User: The target is an HNH nuclease domain-containing protein from Nocardia, possibly just one domain of it: MSTWPKSRPRSPRRRYTGATPAVLMLVKSRAGGRCERCAAPIPTTAEVHHRIPRGMGGTRDPRVNRPSALVVLCPQCHRRIESYREKARLDGWLVRRTSNPAEVAIESRLHGRVLLADDGSVVSVGGDAA

The starting nanobody, numbered sequentially along its chain, is: QVQLVESGGGLVQAGDSLRLSCAASGRTGIPPLMGWFRQAPGKERERVASISSNGRYTDYADSVKGRFTISRDNAKRTLYLQMNTLKPEDTAVYYCAAPGLGEAYYWGQGTQVTVSS

Where do they meet?

Reply: The nanobody's CDR1 lies along the target's D119 to V123, CDR2 faces the target's R34, A39 and R109 to H111, and CDR3 covers the target's N-terminal loop and the helix bearing V23, L26 and S29. All structures and outcomes here are computed, with no experimental check.

User: Is binding lost with the substitution S52V?

Reply: Yes, predicted binding declines. In CDR2, S52 only grazes the target's L110, whereas valine rests against it. The added contact doesn't explain the decline, and the starting design remains the current lead.

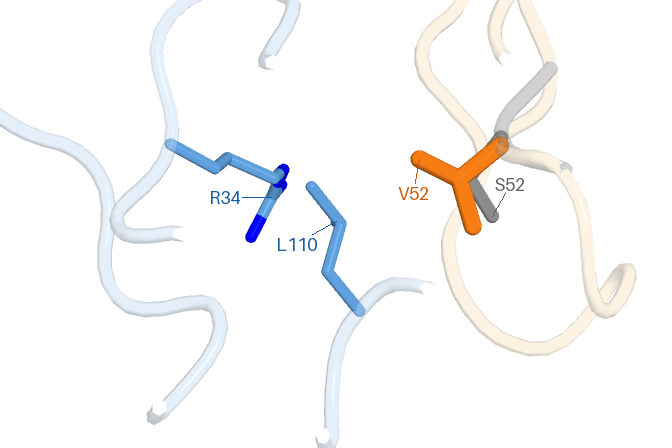
S52V near the target's R34 and L110, with the old side chain gray, the new one orange and target residues blue. Dashes in these pictures mark polar contacts in a single prediction; the text follows the consensus of the predictions, so the two can differ.

User: Is Y105S predicted to bind less well than the current lead?

Reply: No, comparable binding is expected. This CDR3 tyrosine lies against the target's W4 and P5, while serine hydrogen-bonds to W4. The nanobody's P99 also reaches that tryptophan, but its G29 loses a backbone hydrogen bond to the target's S121. These changes may offset each other, and the lead stands.

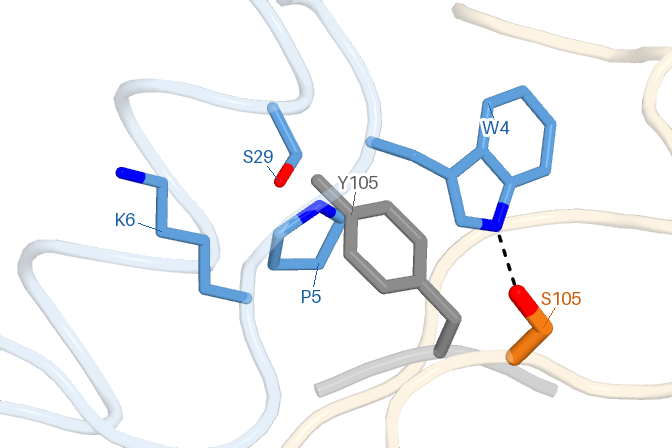
Y105S with the target's W4, P5 and S29.

User: Would skipping S53T mean missing a better binder?

Reply: Yes, it is predicted to bind better and becomes the current lead. In CDR2, serine hydrogen-bonds to the target's H111 and L110 backbone. Threonine gives up the backbone bond but keeps the one to H111 and packs against that histidine, so its extra methyl group plausibly improves the fit. Elsewhere, the nanobody's P99 gains the target's W4, its P32 leaves the target's G120, and its R56 nears the target's similarly charged R109.

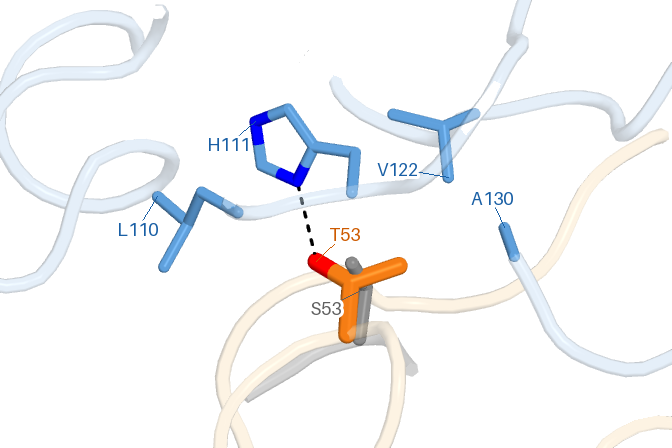
S53T with the target's L110, H111 and V122.

User: Does A104P leave binding unchanged?

Reply: Yes, essentially unchanged in the prediction. This CDR3 alanine has no consistent partner, and proline meets the target's M25. That small nonpolar contact apparently adds little, so the substitution isn't kept.

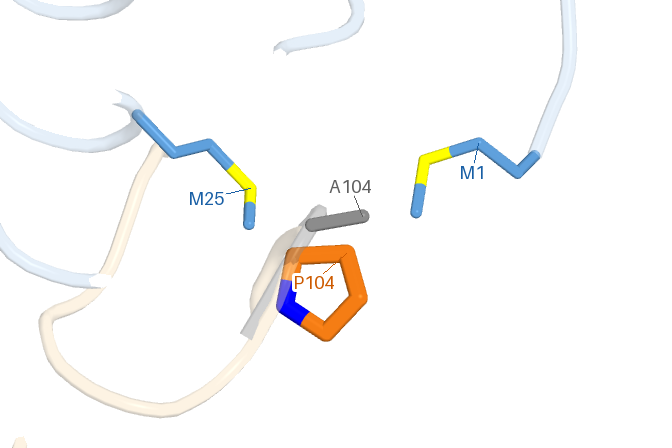
A104P with the target's M1 and M25.

User: Does binding go down after Y105V?

Reply: No, predicted binding stays level. Tyrosine touches the target's W4 in the current lead, while the shorter valine touches P5 instead. It looks like an even trade of nonpolar contacts, and tyrosine stays.

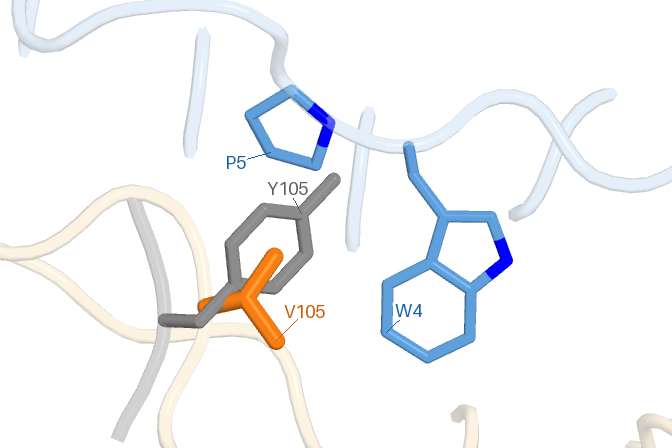
Y105V with the target's W4 and P5.

User: Does P99Y give the target a stronger partner than the current lead?

Reply: No, a weaker one is predicted. The CDR3 proline nestles against the target's W4 and S29. Tyrosine retains only S29, and the nanobody's A97 also loses W4. The bulky ring, or the loss of proline's rigidity, may disturb the fit around that tryptophan. Proline stays.

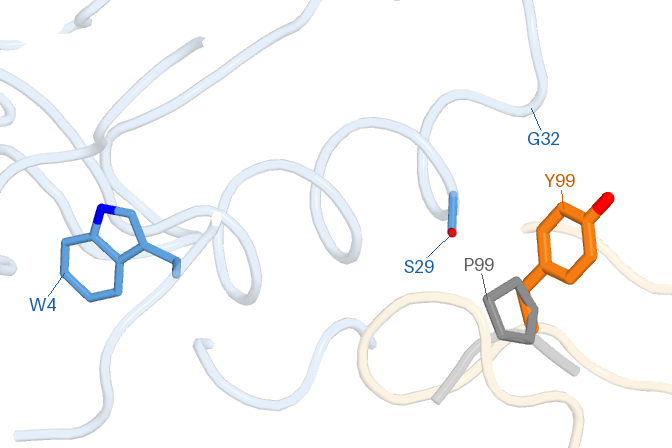
P99Y with the target's W4, S29 and G32.

User: Is binding lost with Y105L?

Reply: No, it's predicted to be preserved, and the lead is unchanged. Leucine finds no lasting contact where tyrosine touches the target's W4, and the nanobody's P99 loses W4 too. With serine and valine also tolerated, the tyrosine ring seems dispensable.

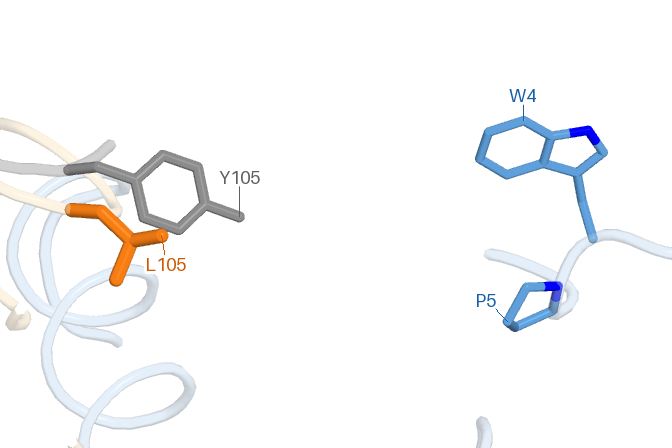
Y105L with the target's W4 and P5.

User: Should Y57L be expected to bind less well than the current lead?

Reply: Yes, much weaker binding is expected, so tyrosine stays. Its ring in CDR2 spans the target's R34, A39 and L110, whereas leucine reaches only R34. The nanobody's P99 also loses the target's W4, and its R56 moves away from the target's R109. A broad, flat side chain probably covers this patch in a way a branched one cannot.

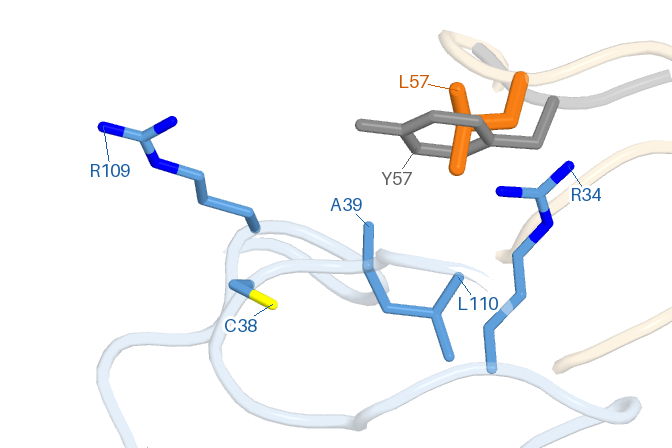
Y57L with the target's R34, A39 and L110.

User: Would leaving out R27Q mean passing over a better binder?

Reply: Yes, better binding is predicted, and this design, which also carries S53T, becomes the current lead. In CDR1, arginine hydrogen-bonds to the backbone of the target's D119 without forming a salt bridge. Neutral glutamine keeps that bond and settles against the target's D119 and S121. The snugger fit may help, as may the nanobody's R56 no longer sitting near the target's positive R109.

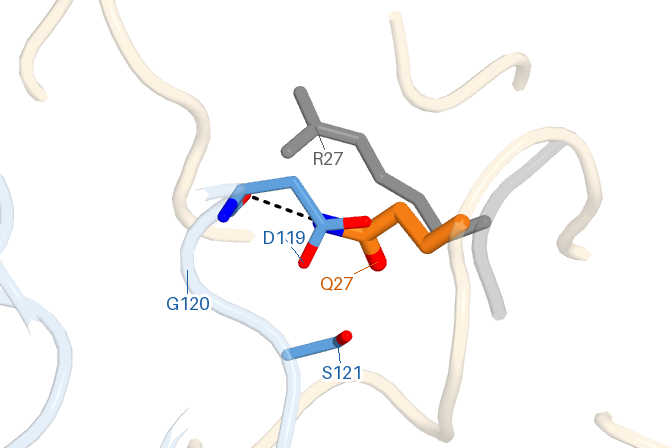
R27Q with the target's D119, G120 and S121.

User: On this lead, does Y105V leave binding unchanged?

Reply: Yes, the prediction is about the same. Tyrosine now has no stable contact, while valine meets the target's W4 and P5, and the nanobody's T28 picks up the target's A117. The extra contacts bring no clear benefit, so the lead holds.

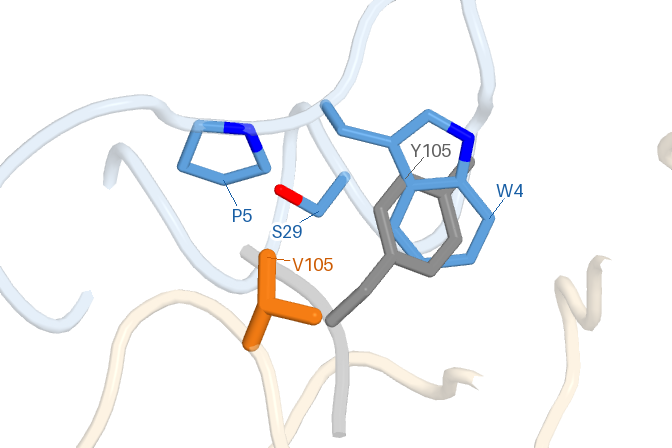
Y105V with the target's W4, P5 and S29.

User: And does binding go down with A104P here?

Reply: No, modelled binding stays level. Alanine now touches the target's M25, and its backbone hydrogen-bonds to the target's S29. Proline reproduces both interactions, which fits the neutral result. Alanine remains.

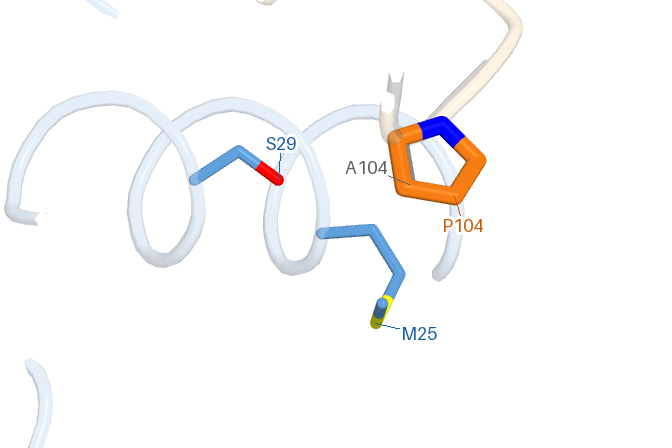
A104P with the target's M25 and S29.

User: Do Y57F and A104P together make a stronger partner?

Reply: No, an equivalent one is predicted, and neither is kept. Phenylalanine covers the target's R34, A39 and L110 just as tyrosine does, and proline again preserves the contacts with the target's M25 and S29. The nanobody's R56 returns toward the target's R109. Set beside Y57L, this suggests the ring matters more than its hydroxyl.

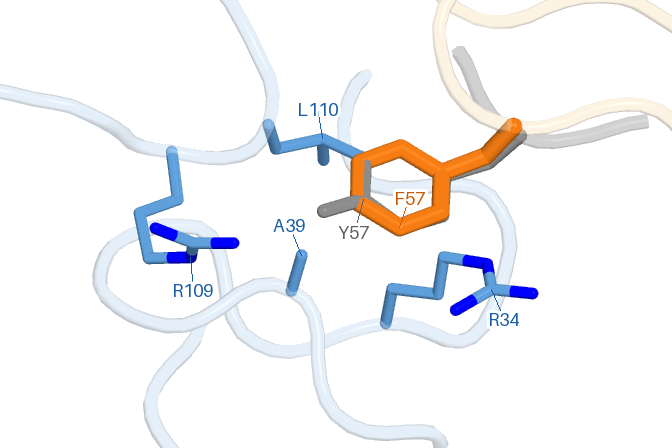
Y57F with the target's R34, A39 and L110.

User: Is binding lost with S52G plus L101N?

Reply: Yes, predicted binding falls sharply, and both are discarded. Glycine loses serine's faint touch on the target's L110. In CDR3, L101 lies on the target's V23 and L26, while polar asparagine merely brushes L26. Uncovering that hydrophobic helix face is a plausible cause, but glycine could also loosen CDR2, and this design cannot separate the two.

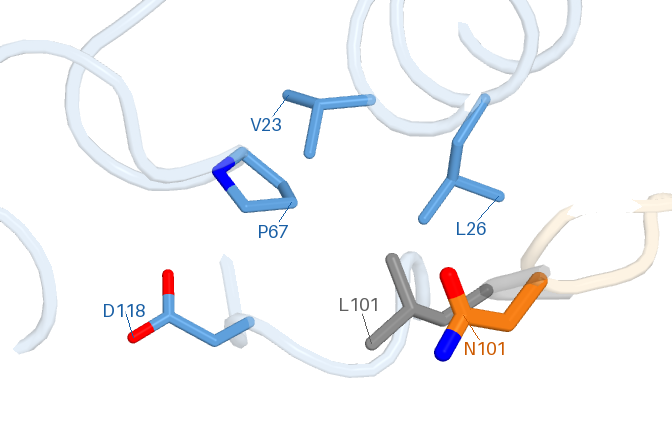
L101N with the target's V23 and L26.

User: Is S52L with Y57F expected to bind less well than the current lead?

Reply: Yes, weaker binding is predicted, so the lead stands. Leucine presses on the target's L110, which serine only skims. Phenylalanine retains the target's R34, A39 and L110, and the nanobody's T53 gains the target's V122. No lost contact explains the decline, though it echoes S52V, which also puts a larger side chain against L110.

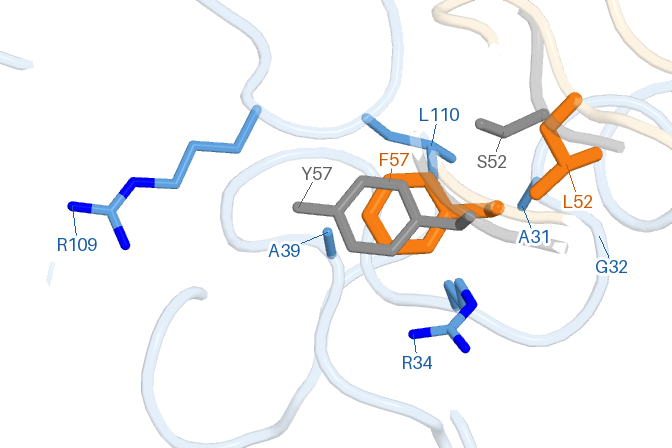
Y57F and S52L with the target's G32, R34, A39 and L110.

User: Would dropping the design with P32L and P99A mean missing a better binder?

Reply: No, predicted binding is far worse, and both prolines stay. In the current lead, P32 in CDR1 touches the target's R30, and P99 the target's S29. The variant has no reliably predicted placement, so its contacts can't be read. The prolines may hold their loops in shape, but neither substitution can be blamed individually.

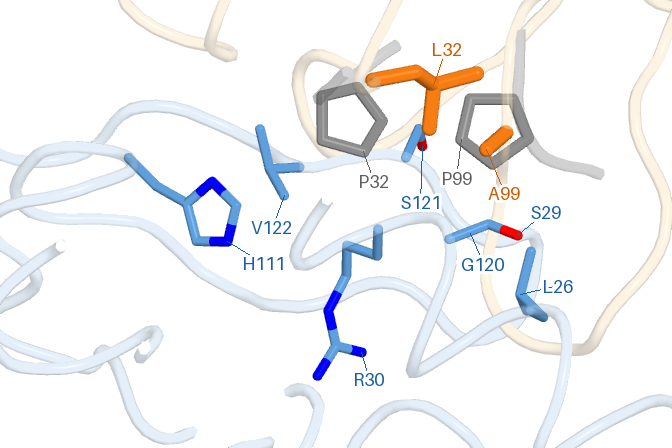
P99A and P32L, laid onto the earlier design's pose, with the target's L26, S29 and R30.

User: Does S52L combined with Y105V leave binding unchanged?

Reply: No, predicted binding goes up, making this the current lead. Where serine grazes the target's L110, leucine now lies against the target's G32. Valine meets the target's W4 and P5, where tyrosine has no firm contact. The nanobody's S50 gains a hydrogen bond to the target's W4, and its P32 and L33 reach the target's V122 and S29 respectively, although its N54 loses a bond to the target's R109 backbone. Since Y105V alone is neutral and S52L fares worse alongside Y57F, the gain may depend on the pair slightly reseating the nanobody.

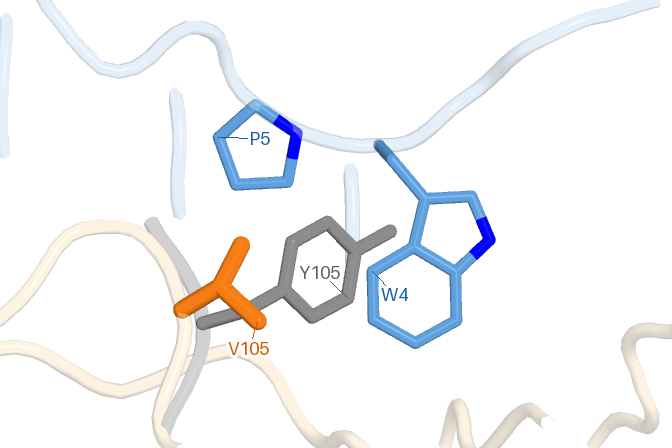
Y105V with the target's W4 and P5, the old binder laid onto the new pose.

User: Which design is best overall?

Reply: The one carrying R27Q, S52L, S53T and Y105V. It is predicted to bind far better than the start, with a confidently modelled interface: QVQLVESGGGLVQAGDSLRLSCAASGQTGIPPLMGWFRQAPGKERERVASILTNGRYTDYADSVKGRFTISRDNAKRTLYLQMNTLKPEDTAVYYCAAPGLGEAVYWGQGTQVTVSS

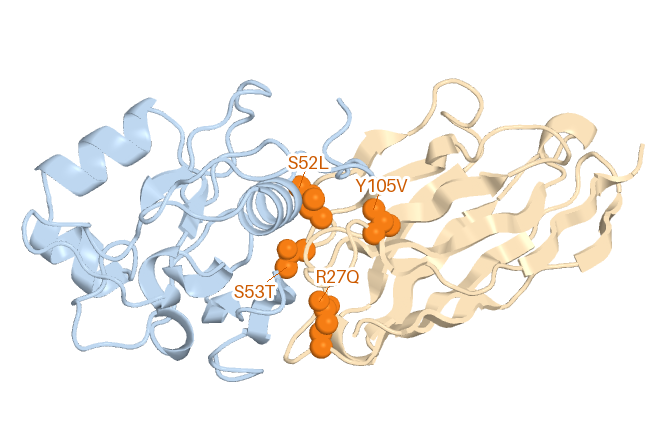
The final complex, with the target pale blue, the nanobody pale orange and side chains that differ from the start as orange spheres.

User: What does this target want from a binder?

Reply: The predictions favor nonpolar cover for the target's W4, supplied by the nanobody's L33, F37, A97, P99 and V105. Along the target's D119 to V122, they favor CDR1 backbone hydrogen bonds and glutamine over arginine at nanobody position 27. In CDR2, they favor threonine at 53, bonding to and packing against the target's H111, and an aromatic ring at 57 across the target's R34, A39 and L110.

Nanobody positions 104 and 105 tolerate the substitutions tried. Position 52 depends on context: leucine is part of a gain when it faces the target's G32 alongside valine at 105, while both designs with extra bulk there against the target's L110 fare worse.

The predictions argue against leucine at nanobody position 57 and tyrosine in place of its P99. On the less certain evidence of paired substitutions, they also favor keeping the nanobody's P32, and its hydrophobic L101 over the target's V23 and L26.